The binder covers a patch of exposed strands and neighboring loops on a membrane lipoprotein lipid attachment site-containing protein from an Anaerolineales bacterium, and also reaches the helix near that protein's N-terminus. The patch mixes hydrophobic side chains, charges and accessible backbone. The binder is a 64-residue minibinder with two helices joined by a loop.

Target sequence: MKRFLFALISTLVLTACSGSASAQTAPSTAPASTTSTNADGSLTRSDAQGAVTITVTPLNLDASADTVEFDIVMDTHSVDLSMDLATLSTLTTDTGFTVQAALWDAPRGGHHVRGKLVFPAVQDGKPILEGAGKLTLTITNVDAPSRIFEWDLE

Starting binder: NPQRDRAFRRFMQFLYRYIKQLRELRRYGYGYEDDEDYRQEEEYLLRKIRRIFVYIYQIYLANQ

All structures and outcomes here are computed from predicted interfaces, and none is measured. Each step makes substitutions in the current lead, initially the starting binder, and is compared with it.

Step 1 is F14I+E41Y. In the binder's first helix, F14 rests on the target's L103, D105 and V118. In its second, E41 lies against the target's I9 and forms a salt bridge with R108. Here is what the pair does to predicted affinity: it lowers it sharply. No reliable pose emerges. Shrinking a packing residue and removing a charge pair could both contribute.

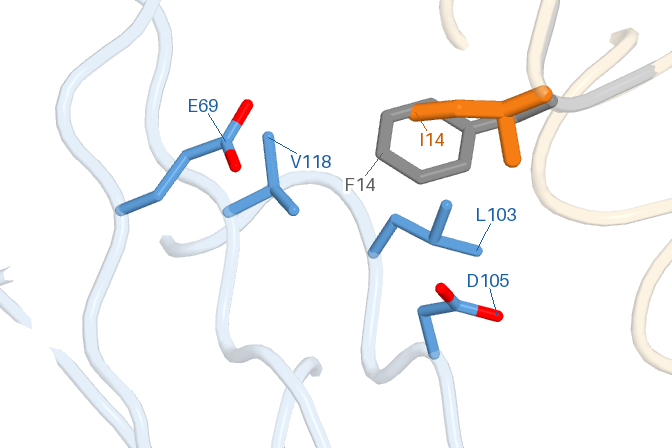
F14I overlaid on the lead's pose near target L103, D105 and V118, with the old side chain gray, the new one orange and target residues blue. Here and below, any dashes link polar atoms that lie close in one sampled model; a bond that most other predictions lack is treated as absent in the text.

Step 2, F14M+Y18L, changes F14 along with Y18, which sits one turn away and hydrogen-bonds to the target's D105. In predicted binding, the variant is inferior to the current lead. The pose shifts: M14 keeps the target's L103 and V118 but not D105, and L18 only grazes L103. The binder's K48 gains contacts with the target's L103 and A106 but loses its salt bridge to D84. Leucine cannot hydrogen-bond to D105, which may explain part of the decline.

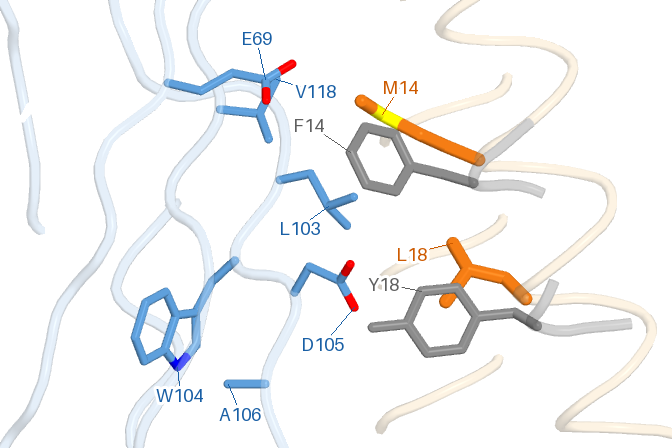
F14M+Y18L beside target L103, D105 and V118.

Step 3 is K48F+Y55M, both in the second helix. K48 pairs with the target's D84 and hydrogen-bonds to the backbone of W104, while Y55 lies on the target's A102 and P120. The substitutions seem to diminish predicted affinity greatly, and the binder cannot be placed with confidence. Phenylalanine can make neither of lysine's polar bonds, and methionine lacks tyrosine's flat face.

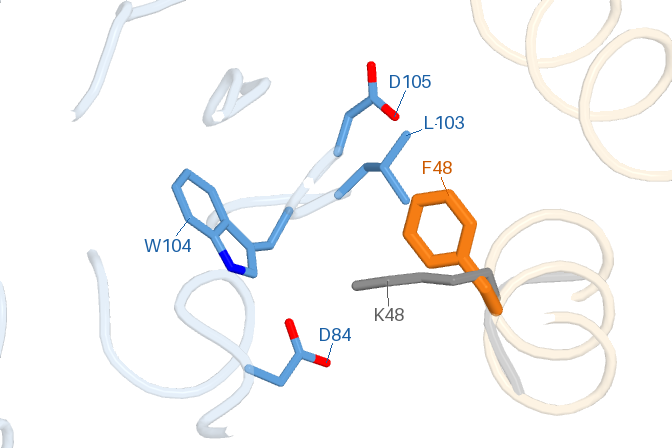
K48F overlaid on the lead's pose near target D84, L103 and W104.

Step 4 is F14A+D35N+E36N+Q40M. Besides F14, it alters D35, a loop residue against the target's K2; E36, which has no stable contact; and Q40, which hydrogen-bonds to the target's R108. This makes for a much worse predicted binder, with no dependable pose. Losing the ring at 14 and the hydrogen bond at 40 are both plausible causes.

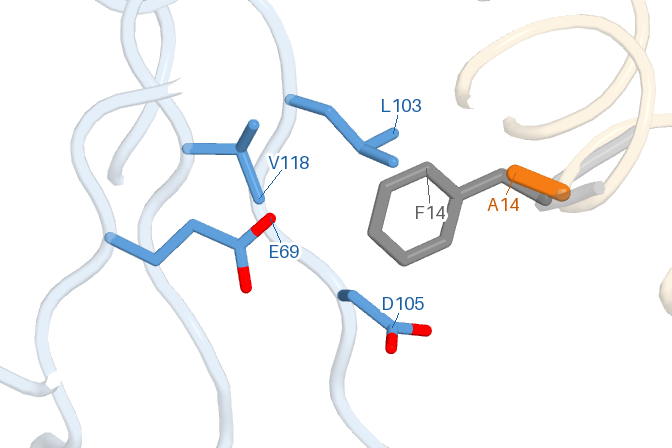
F14A overlaid on the lead's pose near target L103, D105 and V118.

Step 5 is R6T+K48F. The binder's R6 forms a salt bridge with the target's D66 and a hydrogen bond to the backbone of S64, much as K48 does with D84 and W104. The computed consequence for complex formation is a large loss. The pose is unresolved, perhaps because each helix gives up a charged anchor.

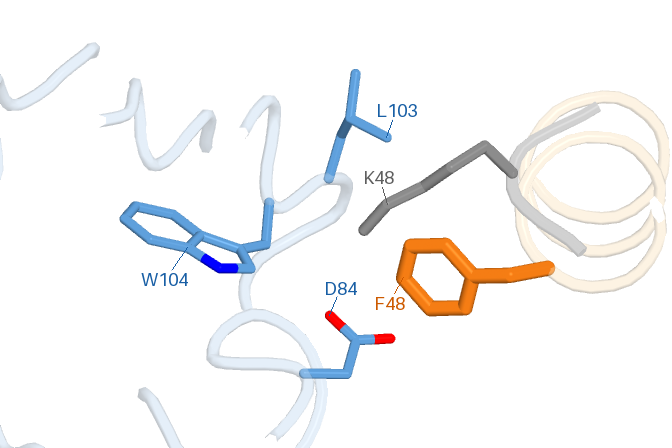
K48F overlaid on the lead's pose beside target D84 and W104.

Step 6 is Q21R+E41Y. Q21, in the first helix, has no consistent partner, while E41 pairs with the target's R108. The pair lowers predicted affinity steeply. R21 gains a salt bridge to the target's D105, and Y41 lies against I9 and R108 without the original charge pairing. A new bridge at D105, which the binder's R17 already serves, may be poor compensation for the one lost.

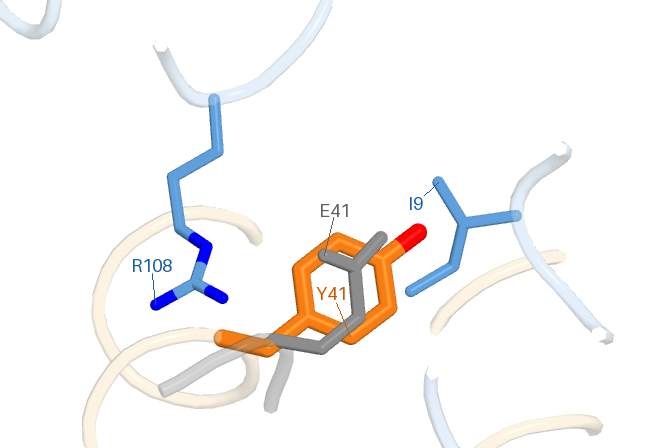
E41Y against target I9 and R108.

Step 7 is Q3L+R10Q+D37Y+E41Y. Q3 hydrogen-bonds to the target's backbone at A63 and A65, and R10 pairs with its E69. D37 brushes the target's K2, F6 and R108, beside the E41 salt bridge. The variant is predicted to be far inferior to the current lead. It docks differently, with L3 on the target's Q100, Q10 on P120, Y37 on I9 and Y41 on L8. The lost polar bonds probably helped set the original orientation.

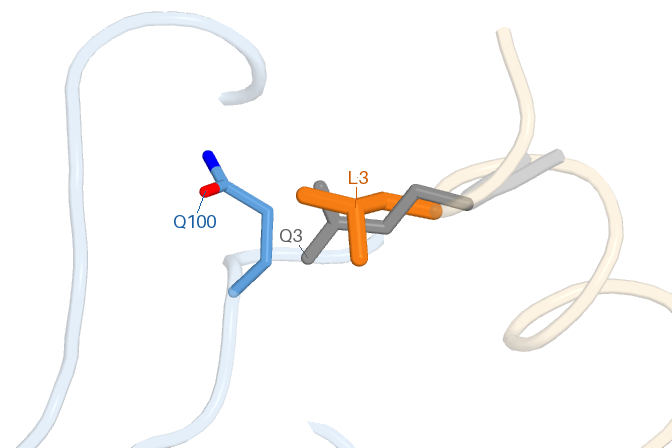
Q3L near target Q100, with the old binder overlaid on the new pose.

Step 8 is F14D+E24H+D35T+E41H. E24 only skims the target's L12, while F14, D35 and E41 contact its strands, K2 and R108 respectively. The set seems to weaken predicted binding severely, leaving no credible pose. Among several possible causes, aspartate at 14 would put a negative charge beside both hydrophobic residues and the target's acidic D105.

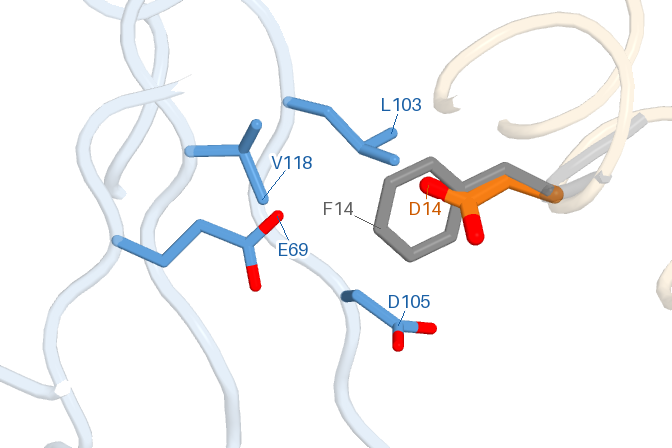
F14D overlaid on the lead's pose near target E69, L103, D105 and V118.

Step 9 is Q21Y+L25A, in the first helix. Q21 has no regular contact, and L25 lightly touches the target's L5 and I9. The result is a much poorer predicted binder that cannot be reliably placed. Such sparse starting contacts do not explain so large a drop.

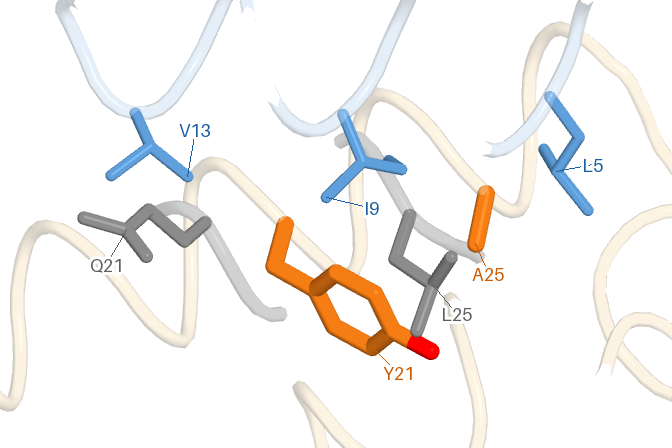
Q21Y+L25A overlaid on the lead's pose near target L5, I9 and V13.

Step 10 is F11T+F14I+Y44R+I52V. F11 sits on the target's T67, A102 and V118, next to F14. Y44 covers the target's P107 and R108 and bonds to the backbone of A106, while I52 meets L103. For complex formation, the prediction is a heavy loss, with no trustworthy pose. Three hydrophobic side chains shrink, and an arginine arrives beside the target's R108, so both lost packing and repulsion are plausible.

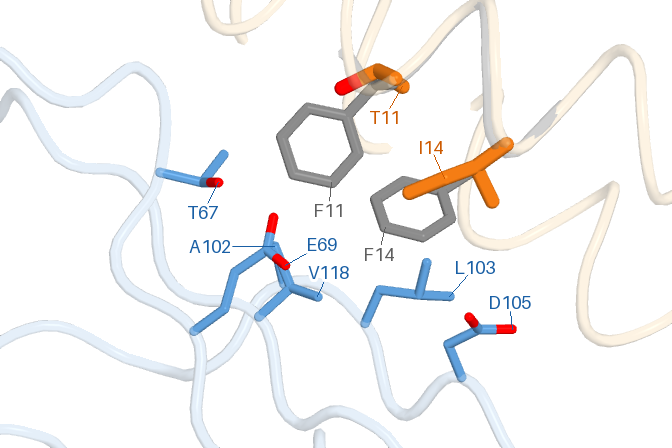
F11T+F14I overlaid on the lead's pose near target T67, A102, L103 and V118.

Step 11 is Q40F+I52T. Q40 hydrogen-bonds to the target's R108, and I52 rests on its L103. These substitutions cut predicted affinity sharply. F40 still lies against R108 but cannot make the hydrogen bond, and T52 hardly reaches L103. The binder's Y18 picks up L103, while its Y38 leaves the target's L5. Each new side chain appears less suited to its partner: nonpolar beside a charge, small and polar beside a leucine.

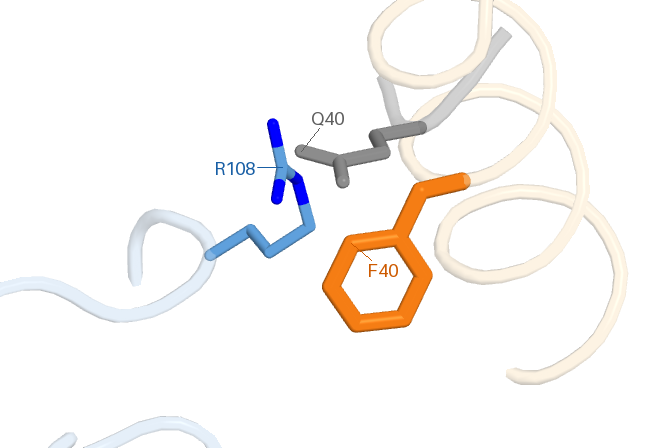
Q40F against target R108.

Step 12 is Q21M+D37T+E41K+Y55E. Q21 has no fixed partner, D37 and E41 lie near the target's R108, and Y55 covers its A102 and P120. In modelled binding, the variant falls far below the current lead and has no convincing pose. It reverses the charge facing R108 and puts an acid on a nonpolar surface, either of which could be costly.

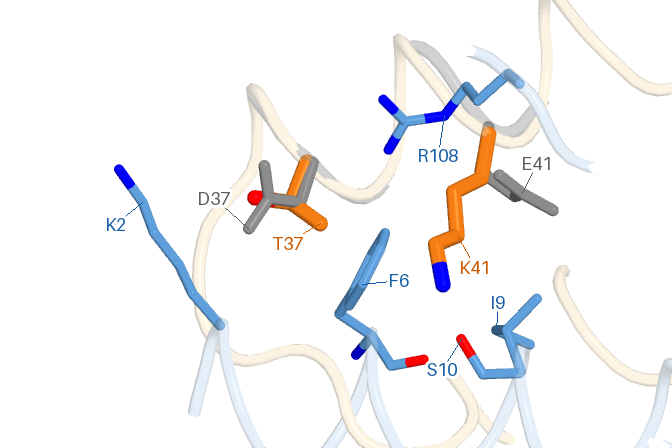
D37T+E41K overlaid on the lead's pose near target K2, F6, I9 and R108.

Step 13 is R6Y+F14H+Y28F+E41Y. R6 and E41 form salt bridges with the target's D66 and R108, F14 lies on its strands, and Y28 touches its L8. Predicted affinity seems to fall a long way, and the placement is uncertain. Two charge pairs disappear while position 14 becomes more polar, so no single cause can be picked out.

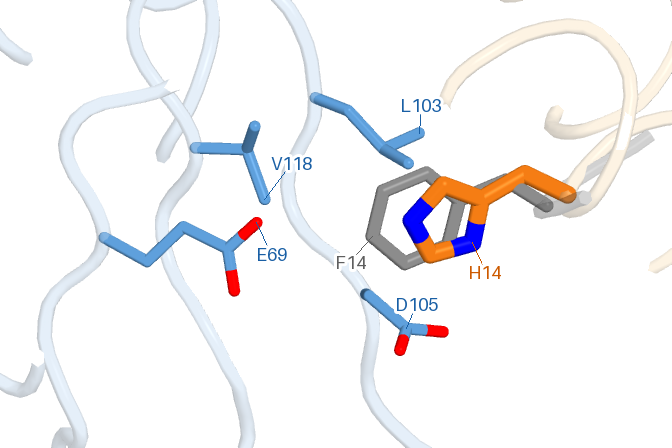
F14H overlaid on the lead's pose near target L103, D105 and V118.

Step 14 is A7S+E41K. A7, early in the first helix, just reaches the target's D66, and E41 pairs with its R108. The combination makes for a worse predicted binder. In a shifted pose, S7 hydrogen-bonds to the backbone of D66, while K41 only brushes R108 and the target's N-terminal helix. Turning an attraction into a repulsion probably outweighs the added bond.

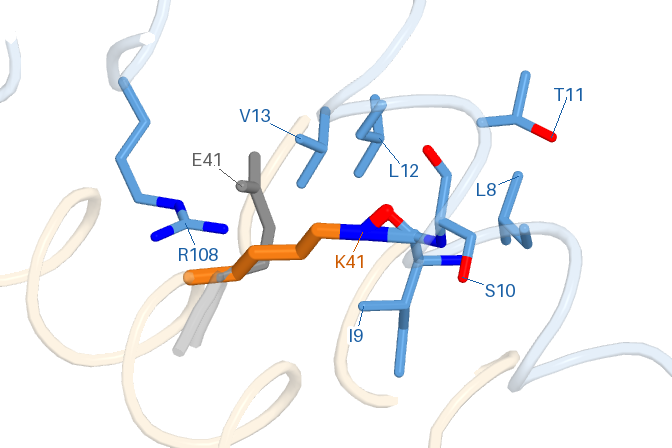
E41K near target I9, S10, T11, V13 and R108.

Step 15 is F14L+R51K. F14 lies on the target's L103, D105 and V118, and R51 hydrogen-bonds to its backbone at A101 and A102. The computed effect on complex formation is a large loss. The binder adopts another pose, with L14 on the target's D66 and K51 paired with E69. Lysine may be unable to reproduce the bonds of arginine's broad guanidinium group, though the substitutions are not separated here.

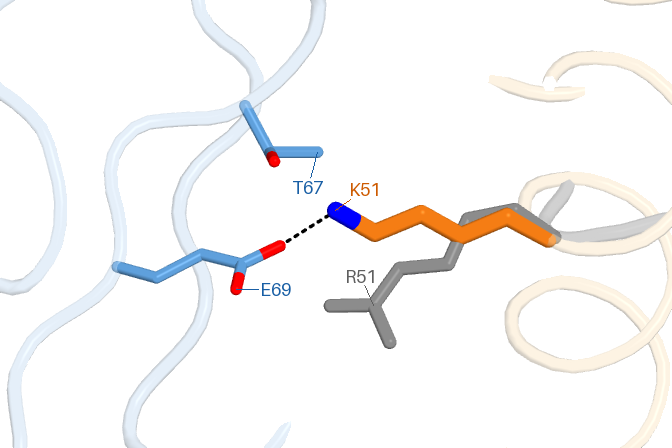
R51K near target T67 and E69, with the old binder overlaid on the new pose.

Step 16 is A7M+I19V, both in the first helix. A7 has only its faint contact with the target's D66, and I19 has no lasting contact. The pair raises predicted affinity and becomes the current lead. M7 reaches the target's D66, P120, A121 and V122, while V19 still has no partner. The binder's Y18 gains the target's L103, and its Y38 loses L5. Methionine probably fills nonpolar space beyond alanine's reach, although a contribution from I19V cannot be excluded.

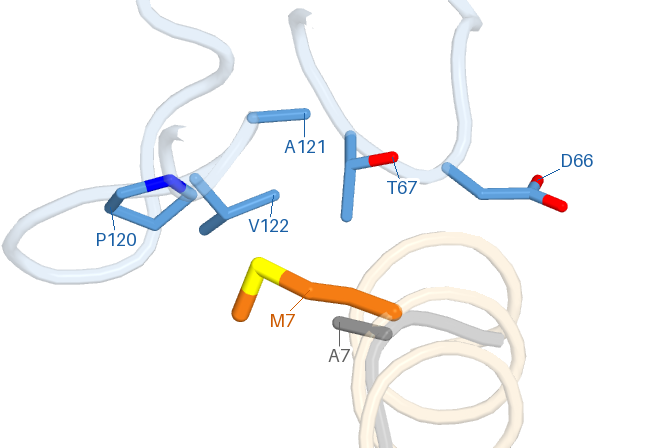
A7M among target D66, P120, A121 and V122.

Step 17 adds F14L+A62S to the new lead. F14 retains its contacts with the target's L103, D105 and V118, while A62, near the binder's C-terminus, has none that persist. The variant is predicted to be about on par with the current lead, and is not carried forward. L14 touches only L103, and S62 has no partner. The binder's Y18 moves its packing from L103 to D105, and its D37 gains a salt bridge to the target's R108, possibly offsetting the smaller side chain. Leucine is thus tolerated here, which casts suspicion on R51K in step 15, though the backgrounds differ.

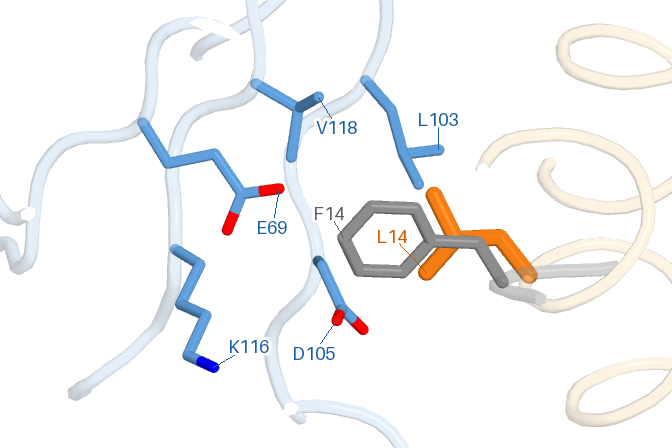
F14L near target L103, D105 and V118.

Step 18 is R10L+Y18F+Y44R+N63I. R10 pairs with the target's E69 but also sits near its like-charged K116. Y18 and Y44 hydrogen-bond to the target's D105 and A106 backbone respectively, and N63 has no stable contact. The set seems to diminish predicted affinity drastically, with no reliable pose. Any relief of repulsion from K116 is probably outweighed by the lost polar bonds or by placing arginine next to the target's R108.

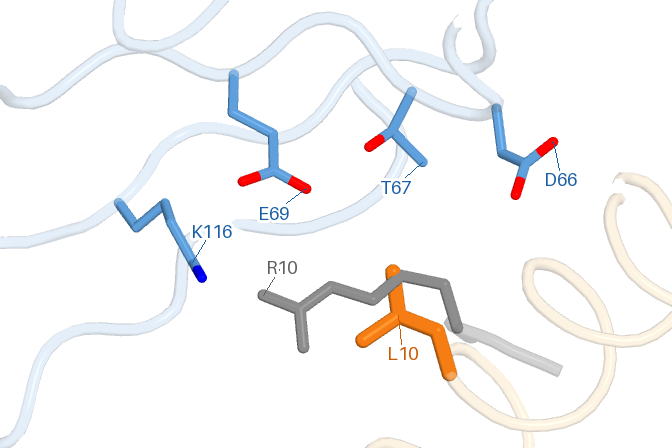
R10L overlaid on the lead's pose near target T67, E69 and K116.

Step 19 is Q40E+L45I+I52L+Y55F, all in the second helix. Q40 hydrogen-bonds to the target's R108, L45 has no consistent contact, I52 meets the target's L103, and Y55 covers its A102 and P120. This makes for a better predicted binder, which becomes the current lead. E40 forms a salt bridge with R108, L52 keeps L103, and F55 extends its contacts to Q100 and A101. I45 has no partner. Elsewhere, the binder's F11 trades the target's V118 for P120, and its R51 loses the bond to A102. The added charge pair and broader ring contact are likely contributors, but neither is tested alone.

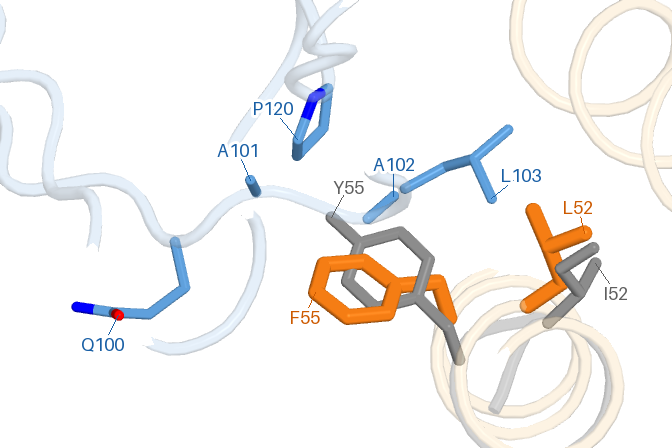
I52L+Y55F against target Q100, A101, A102, L103 and P120.

The best design overall carries A7M+I19V+Q40E+L45I+I52L+Y55F, from steps 16 and 19. It is predicted to bind far better than the starting binder, with a confidently modelled interface.

Final binder: NPQRDRMFRRFMQFLYRYVKQLRELRRYGYGYEDDEDYREEEEYILRKIRRLFVFIYQIYLANQ

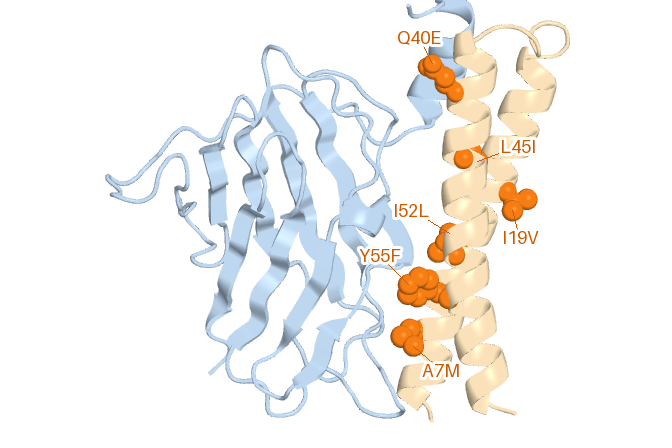
The final complex, with the target pale blue, the binder pale orange and side chains that differ from the start as orange spheres.

For this target, the predictions favor a hydrophobic center held in place by polar bonds, though every substitution is tested alongside others. The target's A102, L103, V118 and P120 to V122 suit substantial nonpolar side chains: in the binder, methionine at 7, phenylalanine at 11 and 55, and leucine or isoleucine at 52. Position 14 does well with phenylalanine and accepts leucine in one background.

Around that center, the predictions favor basic binder residues at 6, 10, 17 and 48, facing the target's D66, E69, D105 and D84, and acidic ones at 37, 40 and 41, facing its R108. They also favor keeping the binder's Q3 and R51 for bonds to the target's backbone, Y18 for D105, and Y44 over P107 and R108. The changes to avoid are positive charge beside the target's R108, small or polar side chains in the hydrophobic center, and aromatic rings in place of the binder's salt bridges. Every variant that replaces the binder's E41 or K48 is predicted to bind less well.